The starting design is a nanobody that sits against the medium/long-chain acyl-CoA thioesterase YigI, mainly through CDR2 and CDR3. All structures and binding effects here are predicted by computation, not measured in a laboratory.

Target: MATLGAELRSIQPGLAEVEVPFLPGLSQQDGFFHAGVTIAILDTACGYAALTLMAHGSRVLTVELKVNLLAPAVGDRLRAHGEVLRPGRNLTVCRGDAYVVNGDDEKRVATILTTMTAVAAQDPTPTDLT

Starting binder: EVQLQESGGGLVQAGGSLRLSCAASGRTSSINVMGWFRQAPGKEREFVAEIMVGIGNTYYADSVKGRFTISRDNAKNTVYLQMNSLKPEDTAVYYCAARDLMSQLPAYWGQGTQVTVSS

A model of the two together, with the target as the first chain:
């Protein structure tokens, strides 16, 4: 999160939006966002969305993901929307979309389907930590 | 870049009530969980309660369930701890704390406010 300069833009039960501004270190040649950045922000948005429905004190881990890169990621900002499709005791399934934002214009550049799991904190005293 | 300011502590008799406040200022858009910890003399700091400020879900330590209520004022970036049916065992310095939901530990702490419950 902090390494990418990404910020949580909104959060609701089972929903999250995350955004990262264009920075030279996040781009490939000709001003495209690196595919890795797009994948990371999608995974992060889904992780936030999943955490809103997981048990208190949980950490979220991604078990698997599939991303389709649909268009070149050219823009001032990269925004990801994550949504829980299926909450579960062990596994949480999420989907998401990533958009490049230029002023008022948005263009979808990627989509994700991901499976996440909740794990408890390693510290045996969660009431002291949470 | 986030500052937390507690208020509302004091001296109260057993069975009484107090309401603590914690106002958050600075870059508050980066925090989404706020809560309270307490530390009695000679003891480790312990979790009391927390609230997901965007969603409203609340969580309590077993020792305070049913007696304490955490709430928030969305417009003021302020969380409250209503403490009812106070016991001498609740005597402690109460600290406001804030974290991101992805983080297990609070990143920001207030300076603390003293609560003393006399028998």
């Amino acid at each position: 999160m902090a390494t990418l300069g990404a910020e949580l833009r909104s959060i609701q039960p089972g929903l999250a939006e995350v955004e990262v501004p264009f920075l030279p270190g996040l781009s490939q040649q000709d001003g495209f966002f690196h595919a890795g950045v797009t994948i990371a922000i999608l995974d992060t948005a889904c992780g936030y969305a999943a955490l809103t429905l997981m048990a208190h004190g949980s950490r979220v881990l991604t078990v698997e993901l599939k991303v389709n890169l649909l268009a070149p990621a050219v823009g001032d900002r990269l925004r990801a929307h994550g949504e829980v499709l299926r909450p579960g005791r062990n596994l949480t399934v999420c989907r998401g979309d990533a958009y490049v934002v230029n002023g008022d214009d948005e263009k979808r550049v990627a989509t994700i389907l991901t499976t996440m799991t909740a794990v408890a904190a390693q510290d045996p005293t969660p009431t002291d930590l949470t | 870049e986030v500052q937390l300011q507690e208020s509302g502590g004091g001296l109260v008799q057993a069975g009484g009530s107090l309401r603590l406040s914690c106002a958050a200022s600075g870059r508050t858009s980066s925090i989404n969980v706020m809560g309270w910890f307490r530390q009695a003399p000679g003891k480790e700091r312990e979790f009391v309660a927390e609230i997901m400020v965007g969603i409203g879900n609340t969580y309590y330590a077993d020792s305070v369930k049913g007696r304490f209520t955490i709430s928030r004022d969305n417009a003021k970036n302020t969380v409250y701890l209503q403490m009812n049916s106070l016991k001498p065992e609740d005597t402690a310095v109460y600290y406001c704390a804030a974290r991101d939901l992805m983080s297990q530990l609070p990143a920001y702490w207030g300076q603390g406010t003293q609560v003393t419950v006399s028998s």

Numbering runs sequentially along each chain. In CDR3, D100, L101 and M102 gather around the target helix carrying Y48 and L51, while Q104 hydrogen-bonds to the backbone of target S58. In CDR2, I55 rests against target I11 and Q12, and E50 and Y59 meet target loop residue H56. Each design mutates the best binder so far, called the template.

## Design 1: Y59N, R99Q

The Y59N/R99Q form is predicted to grip the target far less tightly. In the template, Y59 lies against target H56, and R99 of CDR3 grazes it. Losing the aromatic ring may cost packing, but the mutant cannot be placed reliably, so the cause is uncertain. The starting design remains the template.

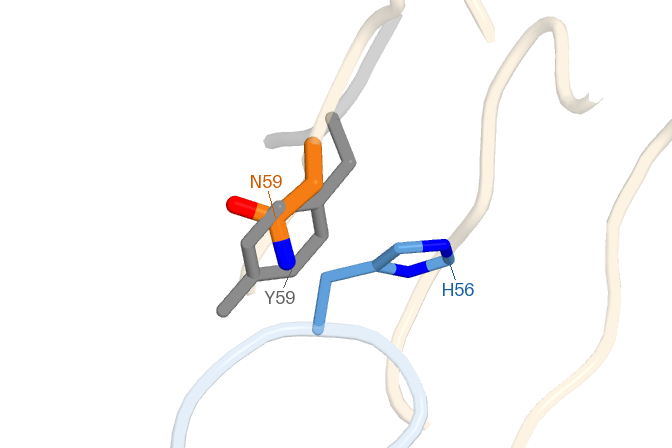
Y59N beside target H56, with the old side chain gray, the new one orange and target residues blue. Dashes in these pictures mark polar contacts in a single prediction; the discussion ignores those that don't recur across predictions.

## Design 2: G54Q, L105I

The G54Q/L105I mutant looks like an improvement in predicted binding. In CDR2, G54 only brushes target I11, whereas glutamine supplies a side chain to lean on it. In CDR3, I105 gives up leucine's contact with target L129, and the pose shifts. The added packing may explain the gain, though neither mutation is tested alone. Both enter the template.

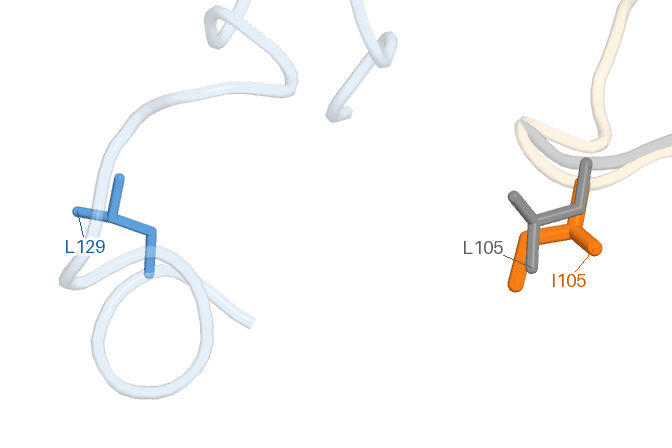
L105I with target L129.

## Design 3: S29K, L101F

When S29K and L101F are modeled, the complex is strongly destabilized. S29 in CDR1 has no lasting target contact, while L101 nestles against target Y48 and L51. A rigid ring may fit poorly there, but no dependable pose emerges to confirm this. Neither mutation is kept.

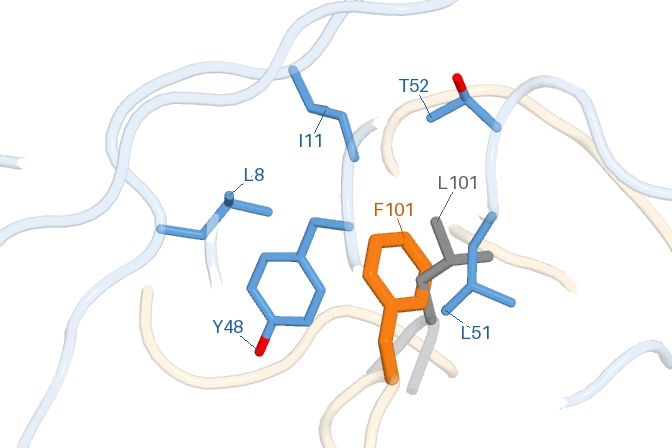
L101F among target L8, I11, Y48, L51 and T52.

## Design 4: I55T, L101F

The I55T/L101F form is expected to hold the target much more loosely, and is dropped. Template I55 touches target I11, P13 and T52, and threonine offers them less hydrophobic surface. The mutant has no reliable placement. Suspicion of L101F grows, although either change could be responsible.

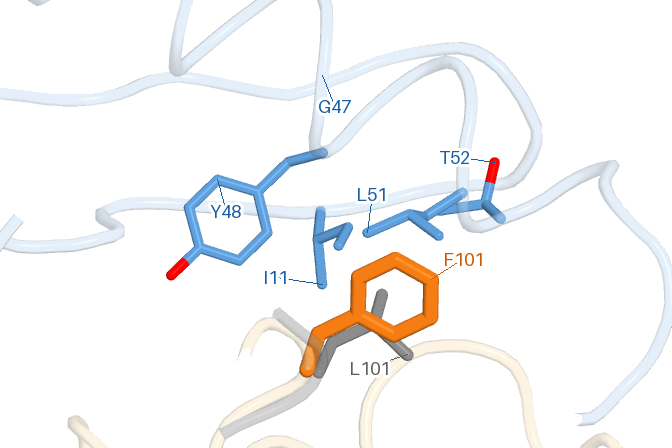
L101F laid onto the template's pose, near target I11, G47, Y48, L51 and T52.

## Design 5: E50G, D100E, Q104T

Honestly, the E50G/D100E/Q104T mutant looks like a large step backward in the prediction. The original residues hydrogen-bond to target H56, Y48 and the S58 backbone, respectively. Such bonds depend on reach, so deleting, lengthening and shortening these side chains plausibly explains why no clear pose remains. The template stays.

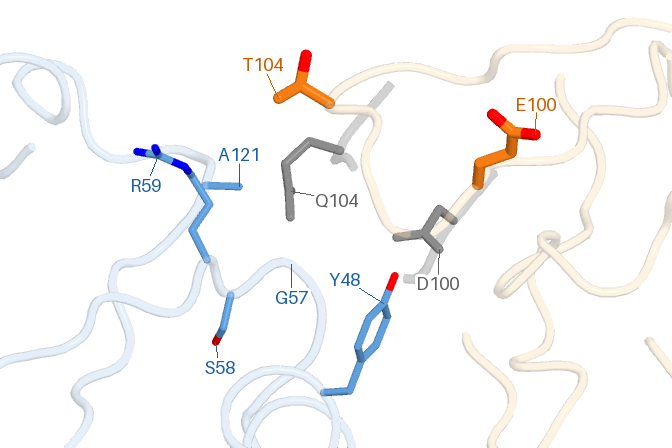
Q104T and D100E laid onto the template's pose, with target Y48, G57, S58, R59 and A121.

## Design 6: M52I

When M52I is modeled, the complex is stabilized. This CDR2 position trades a glancing contact with target L51 for one with I11, and the pose shifts. Such light contacts hardly explain the gain; perhaps the branched side chain steadies the loop. M52I joins the template.

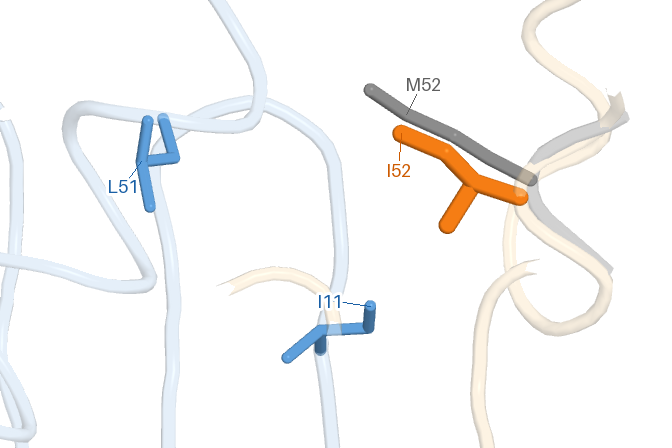
M52I with target I11 and L51.

## Design 7: Y59N, Q104M

The Y59N/Q104M form has a far weaker predicted grip. N59 still meets target H56, but M104 rests on target A121, abandoning glutamine's bond to the S58 backbone and its contact with R59. Methionine lacks the amide for that bond, which may account for part of the loss. Neither change carries forward.

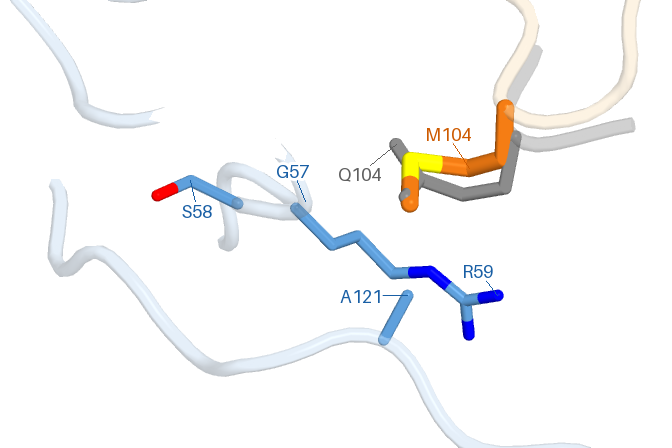
Q104M near target G57, S58, R59 and A121.

## Design 8: R99S

The R99S mutant looks like a major setback for computed binding, and is discarded. R99 has no persistent target contact in this template, yet serine leaves the binder without a trustworthy pose. Contacts do not explain this; arginine may support the shape of CDR3.

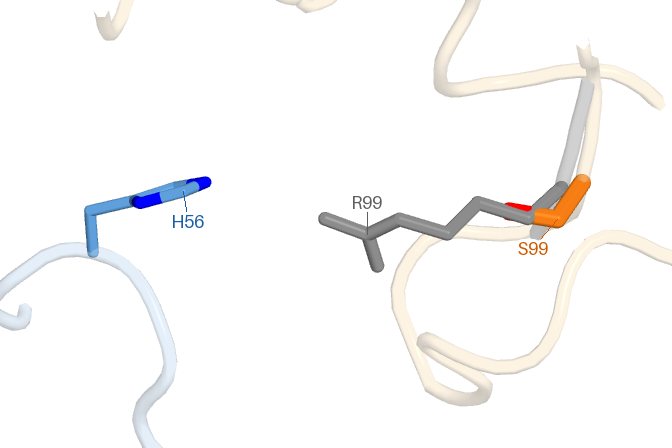
R99S laid onto the template's pose, with target H56.

## Design 9: Y59I, D100V, L101F

Modeling Y59I, D100V and L101F destabilizes the complex. The binder adopts a different pose, with I59 against target G57 and A121 instead of H56. F101 retains target Y48 and L51 and adds G47 and V60, but V100 loses aspartate's hydrogen bond to Y48. The wider packing apparently does not compensate, and the template stands.

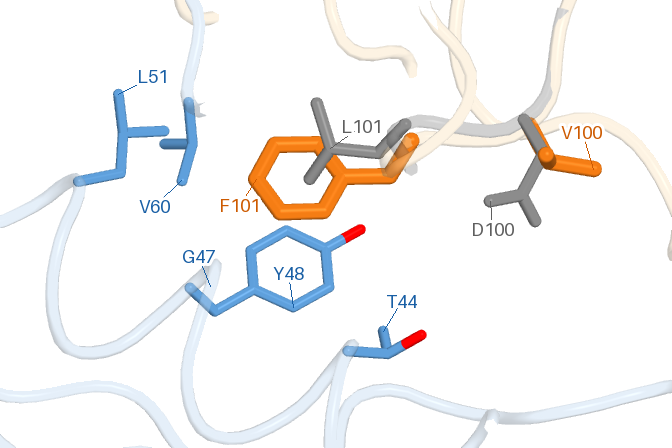
L101F and D100V with target T44, G47, Y48, L51 and V60, the old binder laid onto the new pose.

## Design 10: Y59R, L101R

The Y59R/L101R form is predicted to bind far less tightly, and is set aside. Long, charged side chains replace the ring beside target H56 and the leucine against Y48 and L51. Burying charge there is probably costly, though the mutant's position is unresolved.

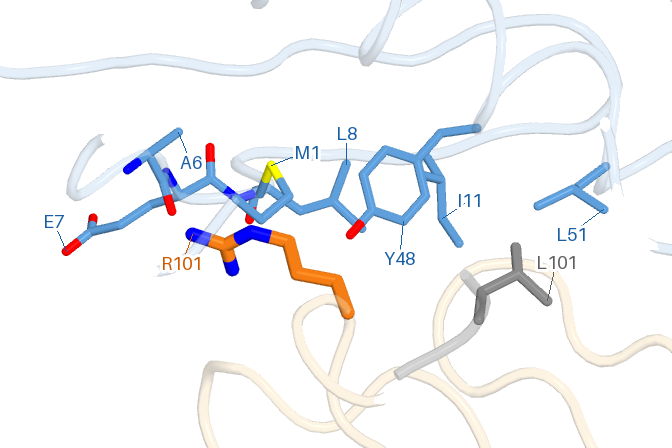
L101R laid onto the template's pose, near target L8, I11, Y48 and L51.

## Design 11: E50F, Y59I, L101Y

The E50F/Y59I/L101Y mutant looks much worse in the model. Phenylalanine cannot reproduce E50's hydrogen bond to target H56, isoleucine removes the neighboring ring, and tyrosine may crowd target Y48 and L51. No convincing pose appears, and the effects cannot be separated. The template is unchanged.

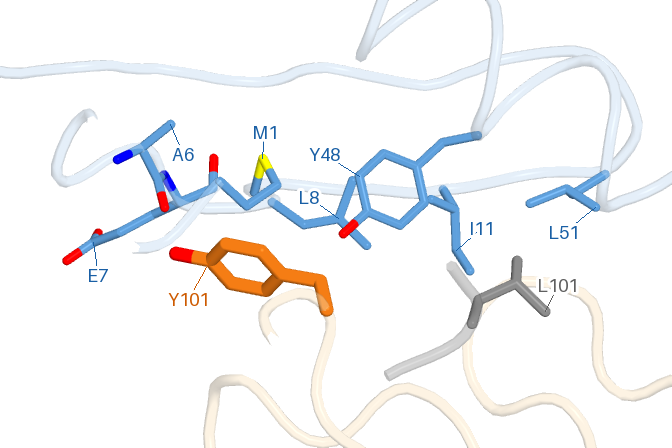
L101Y laid onto the template's pose, near target L8, I11, Y48 and L51.

## Design 12: I55M, Y59H, Q104L

With I55M, Y59H and Q104L, the modeled complex is greatly destabilized. M55 keeps target Q12, P13 and T52 but loses I11, while H59 stays against target H56. L104 touches target G57 and R59, but its side chain cannot hydrogen-bond to S58. Staying near the same partners seems insufficient, and all three mutations are dropped.

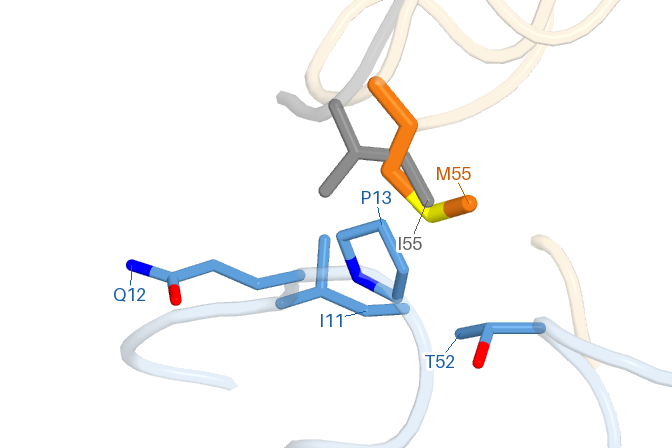
I55M with target I11, Q12, P13 and T52.

## Design 13: Y59Q, L101R, Q104D

The Y59Q/L101R/Q104D form is computed to grip far less tightly. In a different pose, all three positions leave their former partners. Q59 skims target N90, R101 forms a salt bridge with target E64, and D104 forms another with target R86. These charge pairs apparently cannot replace the original interface, so the template stays.

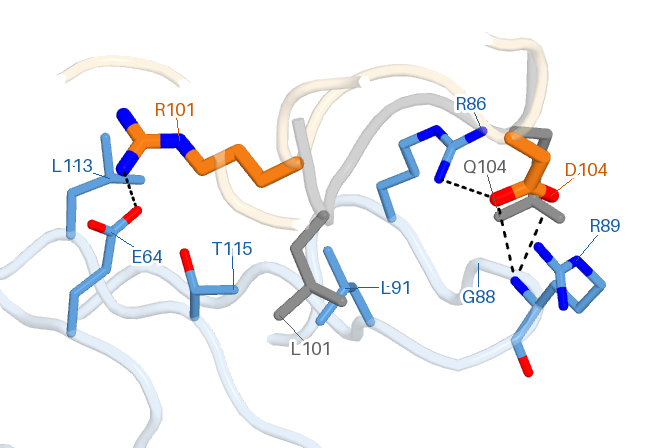
L101R and Q104D near target E64, R86, R89, L113 and T115, the old binder laid onto the new pose.

## Design 14: Y59Q

Honestly, the Y59Q mutant looks like a step backward for predicted binding. Glutamine contacts target H56 just as tyrosine does, so the kind of contact probably matters: a broad aromatic ring may suit histidine better than a flexible amide. The template keeps Y59.

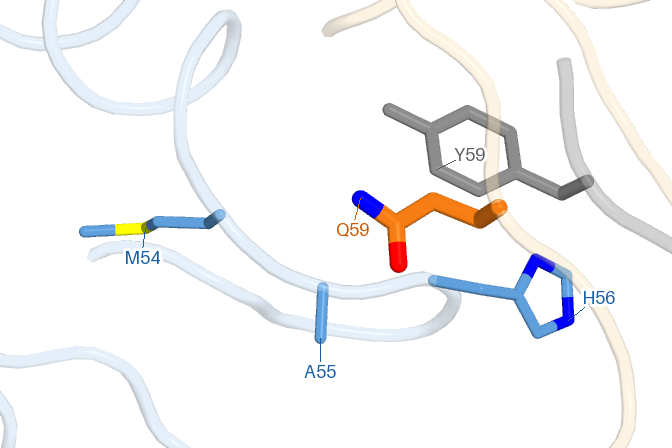
Y59Q beside target M54, A55 and H56.

## Design 15: S30G, V53T, N57K

When S30G, V53T and N57K are modeled, the complex is stabilized. Binder positions 30 (CDR1) and 53 (CDR2) make no sustained target contact before or after, and K57 preserves asparagine's bond to the target T52 backbone. Elsewhere, binder Q54 gains a hydrogen bond to the target I11 backbone, while binder E50 loses packing against H56 but keeps its bond. A subtle CDR2 adjustment may be responsible. All three mutations enter the template.

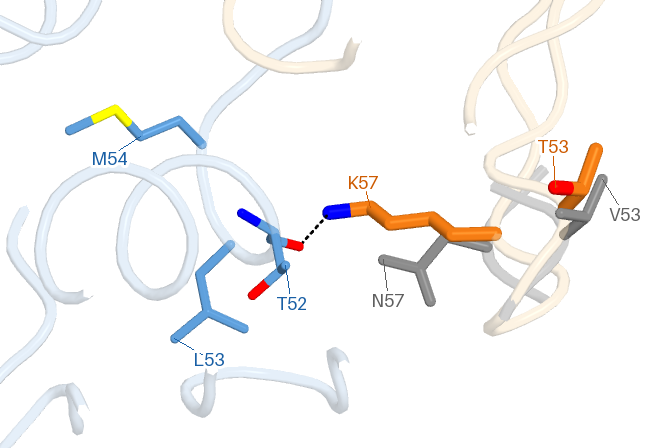
N57K and V53T with target T52, L53 and M54.

## Design 16: N32Y

The N32Y form is expected to grip much less tightly, and is not kept. In CDR1, asparagine only grazes target L8, whereas tyrosine bonds to its backbone and presses against L8 and I11. Binder K57 also gains a bond to the target M54 backbone. These added contacts do not explain the loss; the bulky ring might strain neighboring loops.

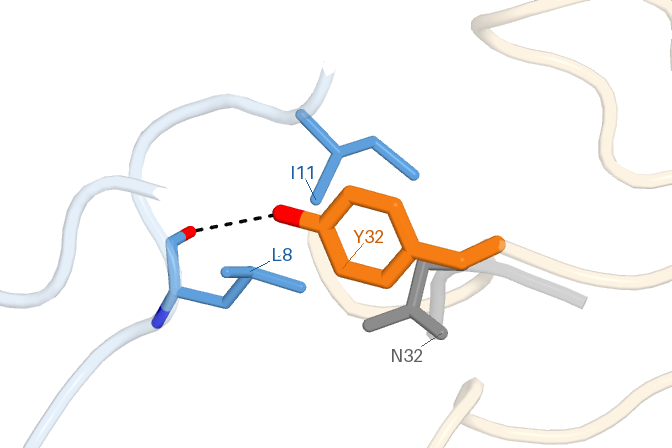
N32Y with target L8 and I11.

## What the target asks of a binder

Design 15 is the best overall, with far better predicted binding than the start. It carries S30G, M52I, V53T, G54Q, N57K and L105I.

Final binder: EVQLQESGGGLVQAGGSLRLSCAASGRTSGINVMGWFRQAPGKEREFVAEIITQIGKTYYADSVKGRFTISRDNAKNTVYLQMNSLKPEDTAVYYCAARDLMSQIPAYWGQGTQVTVSS

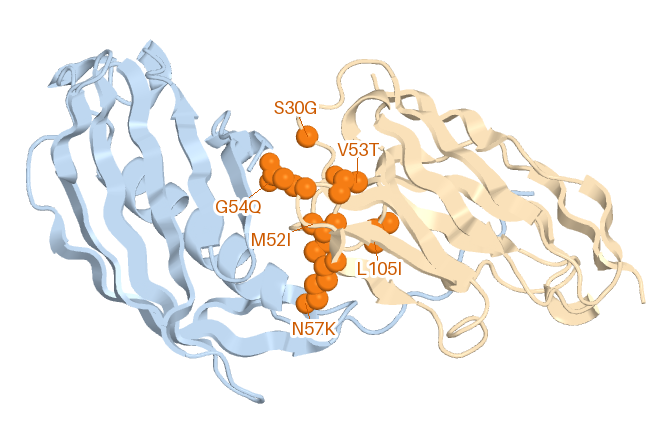
The final complex, with the target pale blue, the binder pale orange and side chains that differ from the start as orange spheres.

The predictions favor preserving the binder's CDR3 core: aspartate at 100 to bond with target Y48, hydrophobic leucine and methionine at 101 and 102 against the helix, and glutamine at 104 to reach the target S58 backbone. This rests on contacts and combined mutations, and M102 is never varied.

In CDR2, they favor E50's hydrogen bond and Y59's ring at target H56, isoleucines at 52 and 55 near target I11, and polar residues at 54 and 57 that bond to the target backbone. They argue against aromatic or charged residues at binder position 101, nonpolar ones at 104, tyrosine at 32, and replacing Y59 or trimming R99 to serine, however little that arginine touches the target.